The target is a bacterial cytochrome-c peroxidase.

Target sequence: MRKVTLVLALFAGAGLAAAEKLDDQKLLEEARKFFEPLPKVAENPDNPINDAKVLLGKMLYYDPRLSKSGFISCNSCHNLARYGVDNLPTSIGHRWAIGPRNAPTVYNAAIHVAQFWDGRAKDVEEQALGPIVNPIEMAMPTPEEAVKVVKSIPQYVELFKKAFPNEKDPVTYENIGKAIGAFERTLMTPSRFDEFLKGNTDALTPQEKRGLKTFIEVGCASCHNGAGVGGHMFTKFGQVTEYWKEIYPYVLKDKPAITVDFGRFGVTKKEQDMFVFKVPSLRNIEHTYPYFHDGSVWSLEDAVQIMAKTQLGKELTEQQVKDIVAFLKALTGEIPKHALEVPVLPPSTEETPRPRVD

Starting binder sequence: MSEEDEEFRKILLRMIRKFLKYFVEIGVLKGVDEEDIDEAIERLRNDFDSFLDDDGIQLKLDGNIVRFVVPKPKR

Structure prediction before any mutation:
């Protein structure tokens, strides 16, 4: 009896550990149906990466001289030290203009199907050029004025020649976007979830594994999937319940009025695109608060419950929300060291247009 | 005005009416009846390319970004 009891206890312990590994392996197999590890670099055949182009793109990303005021850079709204955002509901632009939408993170953005909340730019190269000339963002008067700034700085002219060695006249507005885009394509943030997907099932805690299982089972992964855990499809915000019916109390908490955004309808003018947005990536979501296109919700727990209700018609238990949030926090990735090495920018010359604060 | 622009405006005004009715129904907009909503929609139709008054409902067009603004209830 005592020897059999001791042997059963030892086998029960070994059997439990083996069953946990089988459960983890089954979870991994299920997760691989929905998710992929991040690539090391987000390649674009139309914009090959080289070291000179990445360095040039990084310098331009940090350079506020691409704005009318000389004050605002890509990093002002997509702060690389703040997981690629500004942690504001919507960004502040030229002369304190309040933008209409939340600044999405630049980290992993290059793997998305399109750029902006409504997908109106096809890639990060095209997206990089929009804010530069937008009067409520960087407010550069024309593309030609932005090019004039860069051309006035000899060190930039030399970098453009190195970055685009097969072009006779490489300093162009398009090539500003290609350089910035090439830098952004190196901004991948691998996480513990990527280690899990590669076979290390111990990379996630037991709660994070429950959260992953819940995330799949309740239906979040039907839209938030792929390498970005989102970012590669469009869907209506408010599939089951109109989104603005669920978020207006949060909007009114901080603002004098309810604002309703029609999403992709403004781009396409087609009724089926009413309230359609690009499905956001959930990577780094722990740090990219506040949430949704208008930055209306500051609690990740509340954002999860709102998504369940509006998209799935489900009310999650408190434990389900906690487990999902634990999984979402495991999507927090490592910021690449080169992103945080702030470059010393070359000086202006007498030919460089002076800043205009009006 | 093109047929596409007319259809776009028609769809937009229909959705704005839906939002106004809802916010009246739940008490966010107080002292507003069906005639007030009809009047607001007609003003937006007639002044579509410009925003209505200081205290009222506003249509905001920032390039391709289309939003509308419903004021908080006054206290």
């Amino acid at each position: 009896m005592r020897k059999v009891t001791l042997v059963l206890a030892l086998f029960a312990g070994a059997g439990l550990a083996a069953a946990e590994k089988l459960d983890d392996q089954k979870l991994l197999e299920e997760a691989r149906k929905f998710f992929e590890p991040l690539p090391k670099v987000a390649e674009n055949p139309d914009n090959p990466i080289n070291d000179a182009k990445v360095l040039l793109g990084k310098m331009l990303y940090y350079d506020p001289r691409l704005s009318k005021s000389g004050f605002i850079s890509c990093n002002s709204c997509h702060n690389l030290a703040r997981y690629g955002v500004d942690n504001l509901p919507t960004s502040i632009g030229h002369r304190w203009a309040i933008g209409p939408r939340n600044a999405p993170t630049v980290y992993n953005a290059a793997i998305h199907v399109a750029q902006f909340w409504d997908g109106r730019a096809k890639d990060v190269e095209e997206q990089a050029l929009g804010p530069i000339v937008n009067p409520i963002e960087m407010a550069m008067p024309t593309p030609e004025e932005a090019v004039k700034v860069v051309k006035s700085i000899p060190q930039y002219v030399e970098l453009f020649k190195k970055a685009f060695p097969n072009e006779k006249d490489p300093v162009t507005y398009e090539n500003i976007g290609k350089a910035i885009g090439a830098f952004e394509r190196t901004l991948m943030t691998p996480s513990r979830f990527d280690e899990f997907l590669k076979g290390n099932t111990d990379a996630l805690t037991p709660q994070e594994k429950r959260g992953l299982k819940t995330f799949i089972e309740v239906g979040c992964a039907s839209c938030h999937n792929g390498a970005g855990v989102g970012g590669h499809m469009f869907t209506k915000f408010g599939q089951v319940t109109e989104y603005w019916k669920e978020i207006y109390p949060y909007v009114l908490k901080d603002k004098p009025a309810i604002t309703v955004d029609f999403g992709r309808f403004g781009v396409t003018k087609k009724e089926q695109d009413m309230f359609v947005f690009k499905v956001p990536s959930l990577r780094n979501i722990e740090h990219t608060y506040p949430y949704f296109h208008d930055g209306s919700v500051w609690s990740l727990e509340d954002a999860v419950q709102i998504m369940a209700k509006t998209q799935l018609g489900k009310e999650l238990t408190e434990q389900q929300v906690k487990d999902i949030v634990a999984f979402l926090k495991a999507l927090t990735g490592e910021i690449p060291k080169h992103a945080l090495e702030v470059p010393v920018l070359p000086p202006s010359t007498e030919e460089t247009p002076r800043p205009r604060v009006d | 005005m093109s047929e596409e622009d007319e259809e776009f405006r028609k769809i937009l005004l229909r959705m704005i009416r839906k939002f106004l009715k809802y916010f009246v129904e739940i008490g966010v907009l107080k002292g507003v009846d069906e005639e007030d909503i009809d009047e607001a929609i007609e003003r937006l139709r007639n002044d579509f390319d410009s925003f209505l008054d200081d205290d009222g409902i506003q249509l905001k067009l920032d390039g391709n970004i289309v939003r509308f603004v419903v004021p908080k209830p006054k206290r």

All structures and binding changes described here are computational predictions, not experimental observations.

## Variant I11L

With I11L, the binder is predicted to bind the target about as before. Ile11, in the binder's first helix, rests against the target's Phe265 and Glu271, and leucine does the same. The site appears to accept either branching pattern in a hydrophobic side chain of this size. The starting design remains the current lead.

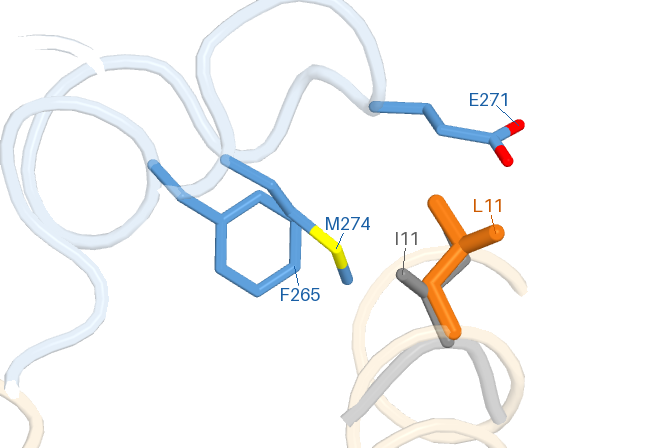
Substitution I11L beside target Phe265, Glu271 and Met274, with the old side chain in gray, the new one in orange and target residues in blue. The close-ups each come from a single predicted structure, whose polar contacts are dashed; the text counts only contacts that most of the models share.

## Variant G56V

Computationally, the binder carrying G56V binds far more favorably than the current lead. Gly56, in the binder's first strand, has no persistent contact with the target, whereas valine meets the target's Pro100. Binder Ile16 and Lys72 gain contacts with target Phe262 and Gly266, respectively, while binder Met15 leaves target Phe275.

Valine suits a strand much better than flexible glycine, so the benefit may come from a firmer binder sheet as well as from new nonpolar surface. The binder's second strand also pairs differently with the target from here on: target Phe262, initially hydrogen-bonded to binder Val66, is partnered by Val69. This variant becomes the current lead.

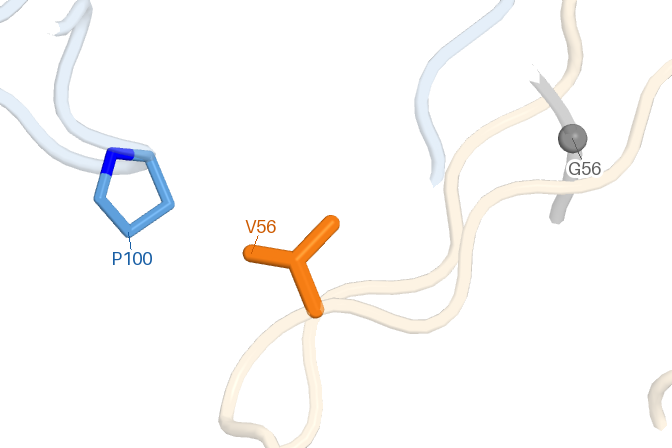
Substitution G56V near target Pro100, with the old binder superimposed on the new pose.

## Variant L12E

Once L12E is in the sequence, predicted affinity is much lower. Leu12, in the binder's first helix, lies against the target's Phe262 and Phe265, but glutamate only grazes Phe265. Binder Glu4 and Val56 also lose their contacts with target Lys269 and Pro100, and binder Val69 loses its backbone hydrogen bond to Phe262. A carboxylate is costly to remove from water, and these aromatic rings probably offer little compensation. Leu12 is retained.

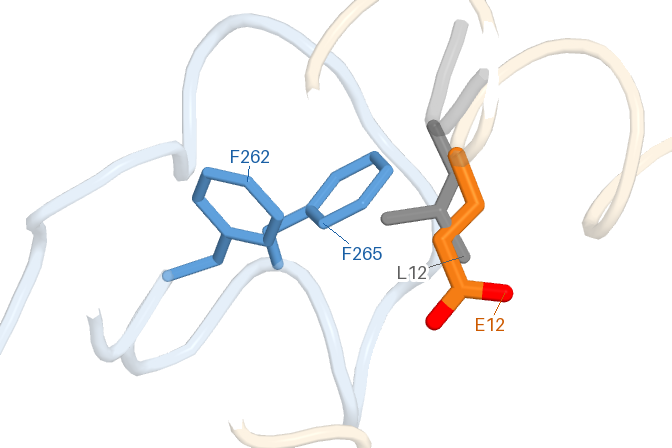
Substitution L12E beside target Phe262 and Phe265.

## Variant I65A

Variant I65A is predicted to be affinity-lowering. In the binder's second strand, Ile65 contacts the target's Ala257 and forms a backbone hydrogen bond with its Ile258. Alanine keeps only a marginal contact with Ile258, and binder Lys72 separates from target Gly266. Because alanine still has the backbone groups needed for that bond, the likely explanation is indirect: a larger, strand-favoring side chain helps hold the backbone in position. The current lead keeps Ile65.

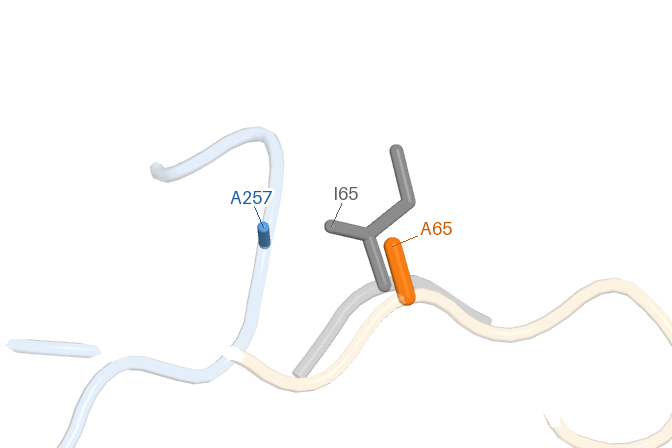
Substitution I65A beside target Ala257.

## Variant F8Y

With F8Y, the binder is expected to engage the target about as readily as the current lead. Phe8, in the binder's first helix, covers the target's Phe265, Gly266 and Lys269. Tyrosine preserves the contacts with Phe265 and Lys269 but not Gly266, and binder Ile16 moves off target Phe262. The shared aromatic ring seems sufficient, with no evident benefit from the hydroxyl group. The substitution is not carried forward.

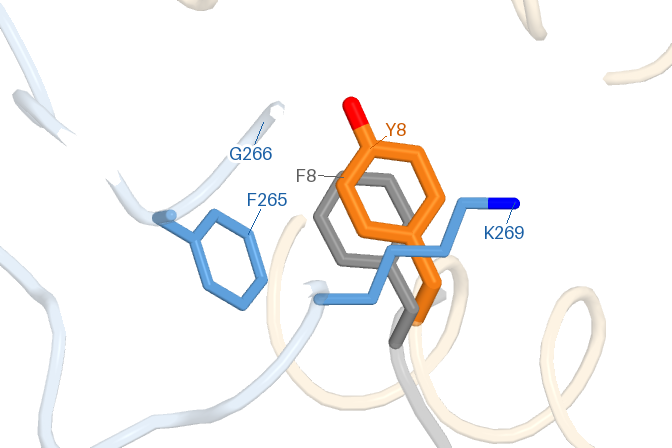
Substitution F8Y with target Phe265, Gly266 and Lys269.

## Variant V69L

In the model, the binder carrying V69L binds comparably to the current lead. Val69, in the binder's second strand, touches target Pro100 and Asp261 and hydrogen-bonds through its backbone to Val260 and Phe262. Leucine additionally reaches target Arg101 but gives up the bond to Phe262.

Along the binder's helix, Met15 and Phe19 gain contacts with target Phe275 and Tyr248, while Glu7 approaches the similarly charged target Glu271. Binder Phe23 loses target Trp244 and Ile258, and binder Val28 loses Tyr248. These changes may roughly cancel, and Val69 stays.

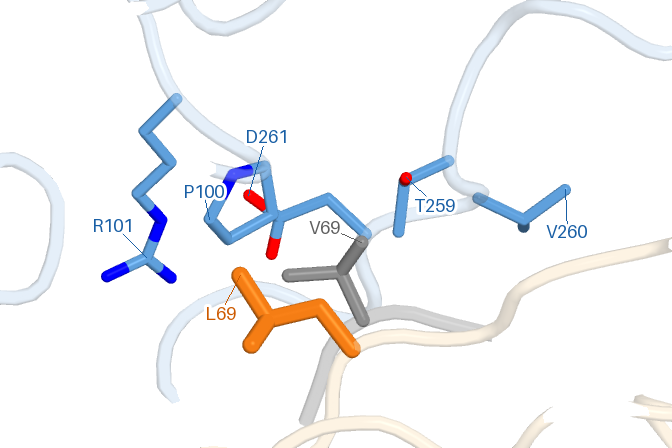
Substitution V69L with target Pro100, Arg101, Thr259, Val260 and Asp261.

## Variant D5N

Once D5N is introduced, predicted affinity is essentially unchanged. Asp5, near the start of the binder's first helix, forms a salt bridge with the target's Lys269, which asparagine replaces with a hydrogen bond. Binder Phe23 also loses contact with target Trp244. A neutral polar partner appears to serve Lys269 about as well as a charged one. The current lead is kept.

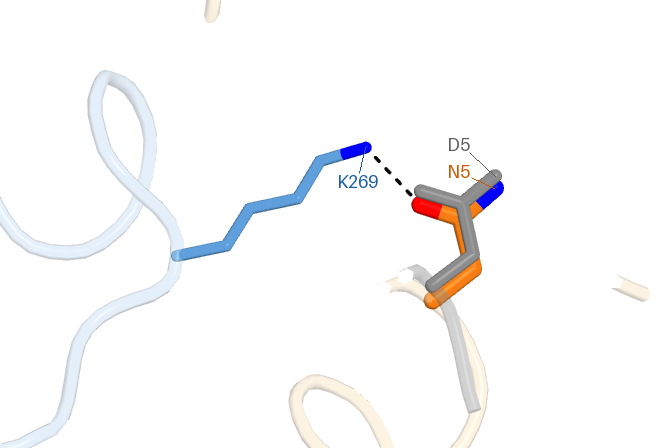
Substitution D5N beside target Lys269.

## Variant V69E

Variant V69E is predicted to be strongly affinity-lowering. Glutamate maintains the valine's backbone hydrogen bonds to target Val260 and Phe262, stays against Pro100 and Asp261, and adds Thr259, although binder Val56 parts from Pro100. With so much contact preserved, the likelier cause is the carboxylate itself, now placed beside the negatively charged Asp261 and the nonpolar Pro100. The tolerance of uncharged leucine here fits that reading. Val69 is again retained.

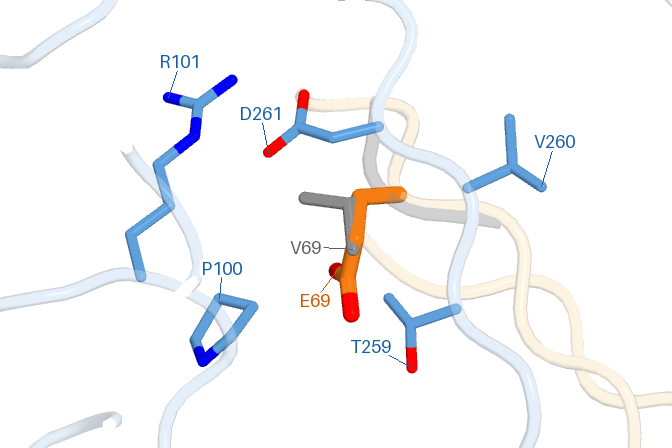
Substitution V69E with target Pro100, Arg101, Thr259, Val260 and Asp261.

## Variant E4I

With E4I, the binder is predicted to bind about as well as before. Glu4, at the beginning of the binder's helix, lies against target Lys269 without forming a salt bridge, and isoleucine makes the same contact, which suggests that the charge contributes little. Farther away, binder Phe23 trades target Trp244 for Tyr248 and Leu252, and binder Ile26 gains Pro249. Binder Val28 and Val70 lose target Tyr248 and Phe262, respectively. The substitution is not adopted.

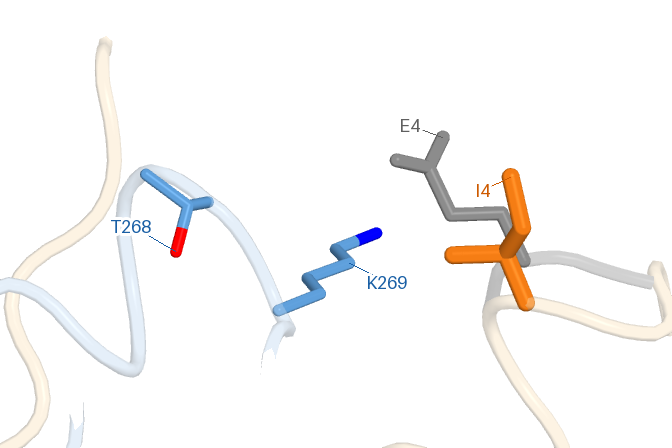
Substitution E4I near target Thr268 and Lys269.

## Variant L29K

Computationally, the binder carrying L29K compares unfavorably with the current lead. Leu29, in a binder loop, only brushes the target's Ile258, while lysine makes fuller contact with it. Binder Met15 gains target Phe275, binder Phe23 exchanges Trp244 for Tyr248, and binder Val70 loses Phe262. These contacts do not clearly explain the decline. Leucine may support the binder's own fold, or a charge may be unwelcome beside Ile258. Leu29 stays.

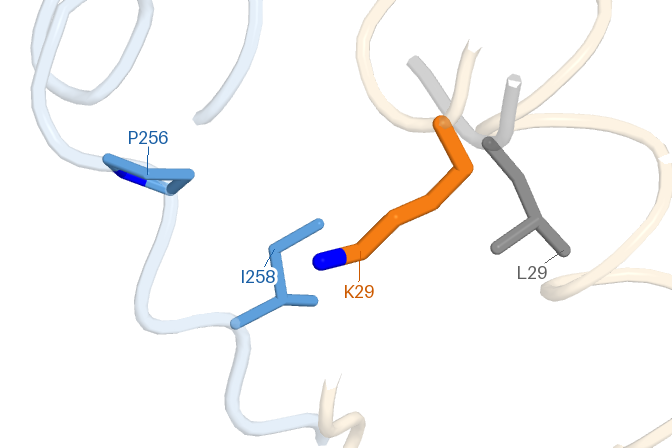
Substitution L29K near target Pro256 and Ile258.

## Variant P71G

Once P71G is in place, computed affinity falls sharply. Pro71, in the loop after the binder's second strand, sits against the target's Arg101 and Arg120. In the variant the binder shifts, leaving glycine only faintly in touch with target Pro256 and Ala257. Binder Met15, Asn64 and Ile65 gain target Phe275, Val267 and Pro100, respectively, while binder Phe8, Ile16 and Phe23 lose Gly266, Phe262 and Val260.

Proline restricts the backbone and glycine frees it, so the ring plausibly both provides contact surface and keeps the neighboring strand aligned. The current lead keeps Pro71.

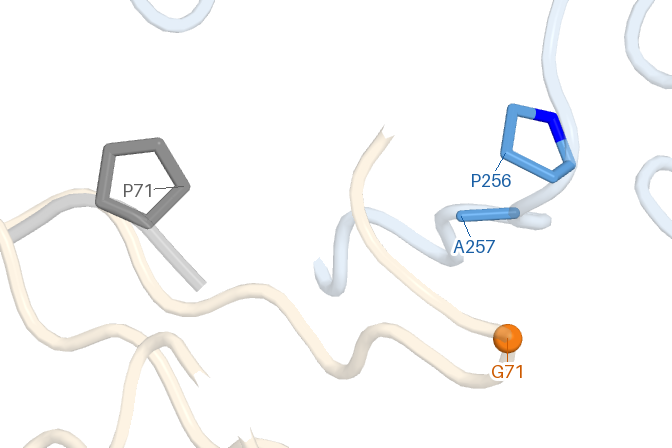
Substitution P71G near target Pro256 and Ala257, with the old binder superimposed on the new pose.

## Variant F23L

Variant F23L is modelled as affinity-lowering. Phe23, late in the binder's first helix, spans the target's Trp244, Ile258 and Val260, whereas leucine scarcely reaches even Ile258. Binder Ile26 and Pro73 also lose target Tyr248 and Val267. Hydrophobicity alone seems insufficient here, since bridging the target's helix and strand probably takes the reach of an aromatic ring. Phe23 is retained.

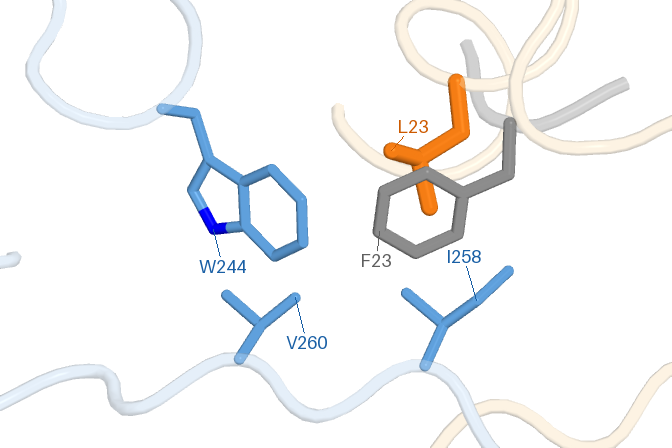
Substitution F23L with target Trp244, Ile258 and Val260.

## Variant I65W

With I65W, the binder is expected to bind much as the current lead does. Tryptophan loses the isoleucine's contact with target Ala257 but preserves the backbone hydrogen bond to target Ile258. Taken with the alanine variant, this suggests that the Ala257 contact is dispensable, and that a substantial side chain matters because it supports strand pairing. Ile65 remains in the lead.

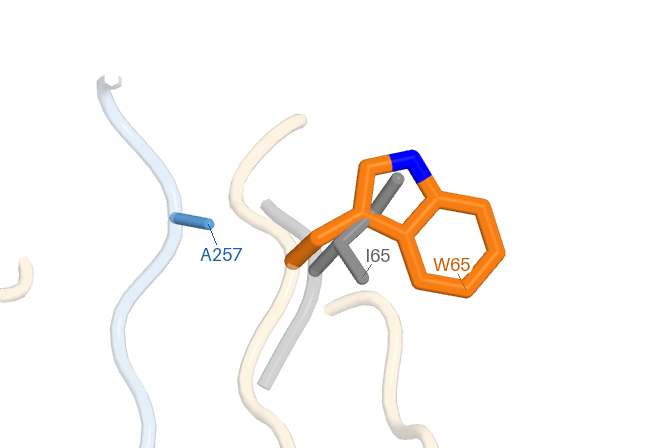
Substitution I65W beside target Ala257.

## Variant F23W

By computation, the binder carrying F23W is comparable to the current lead. Like phenylalanine, tryptophan contacts target Ile258 and Val260. It leaves Trp244, but adds Thr259 and both touches and hydrogen-bonds to Tyr248, which in turn loses its contacts with binder Ile26 and Val28. The larger ring seems to fill the space that leucine could not, though its gains may be offset by what its neighbors lose. The lead is unchanged.

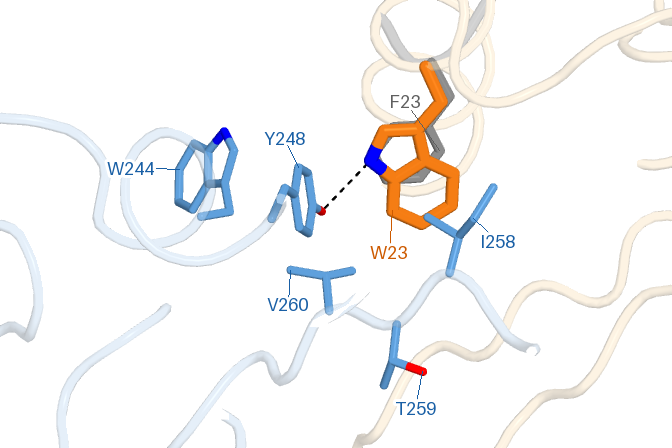
Substitution F23W with target Trp244, Tyr248, Ile258, Thr259 and Val260.

## Variant F19I

Once F19I is in the sequence, predicted affinity is higher. Phe19, in the binder's first helix, contacts target Val260, Phe262 and Phe275. Isoleucine keeps Val260, gives up the phenylalanines and meets Trp244. Binder Met15 regains Phe275, and binder Phe23 moves from Val260 to Tyr248, while binder Val28 and Val56 lose target Leu252 and Pro100.

The smaller side chain may let the helix settle more comfortably among the target's aromatic residues. Improvement despite the loss at Pro100 also suggests that this contact is not the whole benefit of Val56. This variant becomes the current lead.

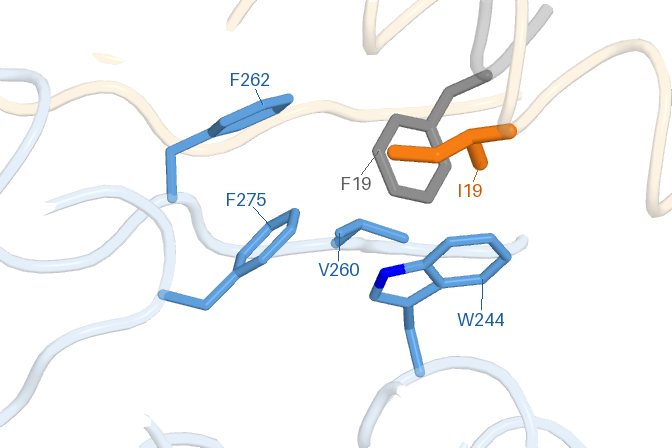
Substitution F19I with target Trp244, Val260, Phe262 and Phe275.

## Variant M15E

Variant M15E is predicted to be affinity-preserving. Met15, in the binder's first helix, lies against target Phe262, Met274 and Phe275, and glutamate maintains these contacts, although binder Val70 loses Phe262. The contacts do not show why a charge is tolerated here and not at position 12. Possibly the side chain's methylene groups do the packing while the carboxylate stays in water. Met15 is kept.

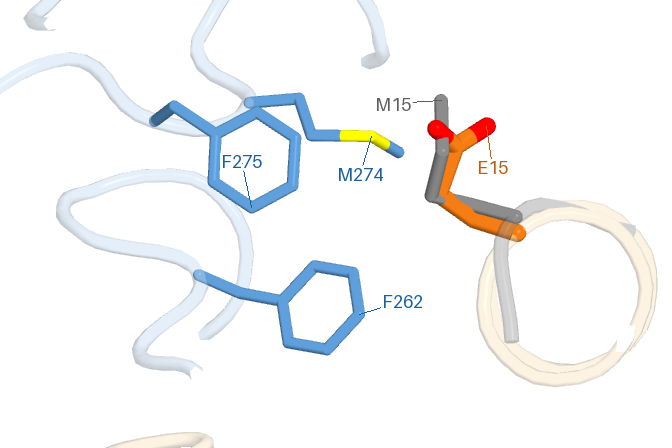
Substitution M15E with target Phe262, Met274 and Phe275.

## The resulting design

The best design overall is G56V/F19I, which has a confidently modelled interface and is predicted to bind far better than the starting binder.

Final binder sequence: MSEEDEEFRKILLRMIRKILKYFVEIGVLKGVDEEDIDEAIERLRNDFDSFLDDDVIQLKLDGNIVRFVVPKPKR

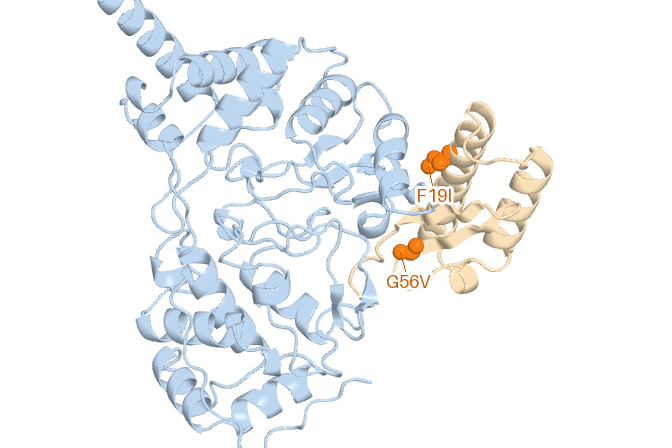
The final complex, with the target in pale blue, the binder in pale orange and side chains that differ from the start as orange spheres.

For this target, the predictions favor a helix with a hydrophobic face alongside a well-supported strand. On the binder's helix, they favor an aromatic residue at position 8 and aliphatic residues at 11 and 12, covering the patch around target Phe265 and Phe262. Near target Trp244, Tyr248 and Val260, size appears position-specific: isoleucine is preferred to phenylalanine at binder position 19, but position 23 does best with an aromatic ring. Binder positions 4, 5 and 15 tolerate the changes of charge tested.

The binder's second strand pairs with the backbone of target Ile258 to Phe262. Here the predictions favor a bulky residue at binder position 65 and an uncharged aliphatic one at 69, supported by valine at 56 in the first strand and proline at 71 in the following loop. They disfavor glutamate at 12 or 69, lysine at 29, smaller side chains at 23 or 65, and glycine at 56 or 71.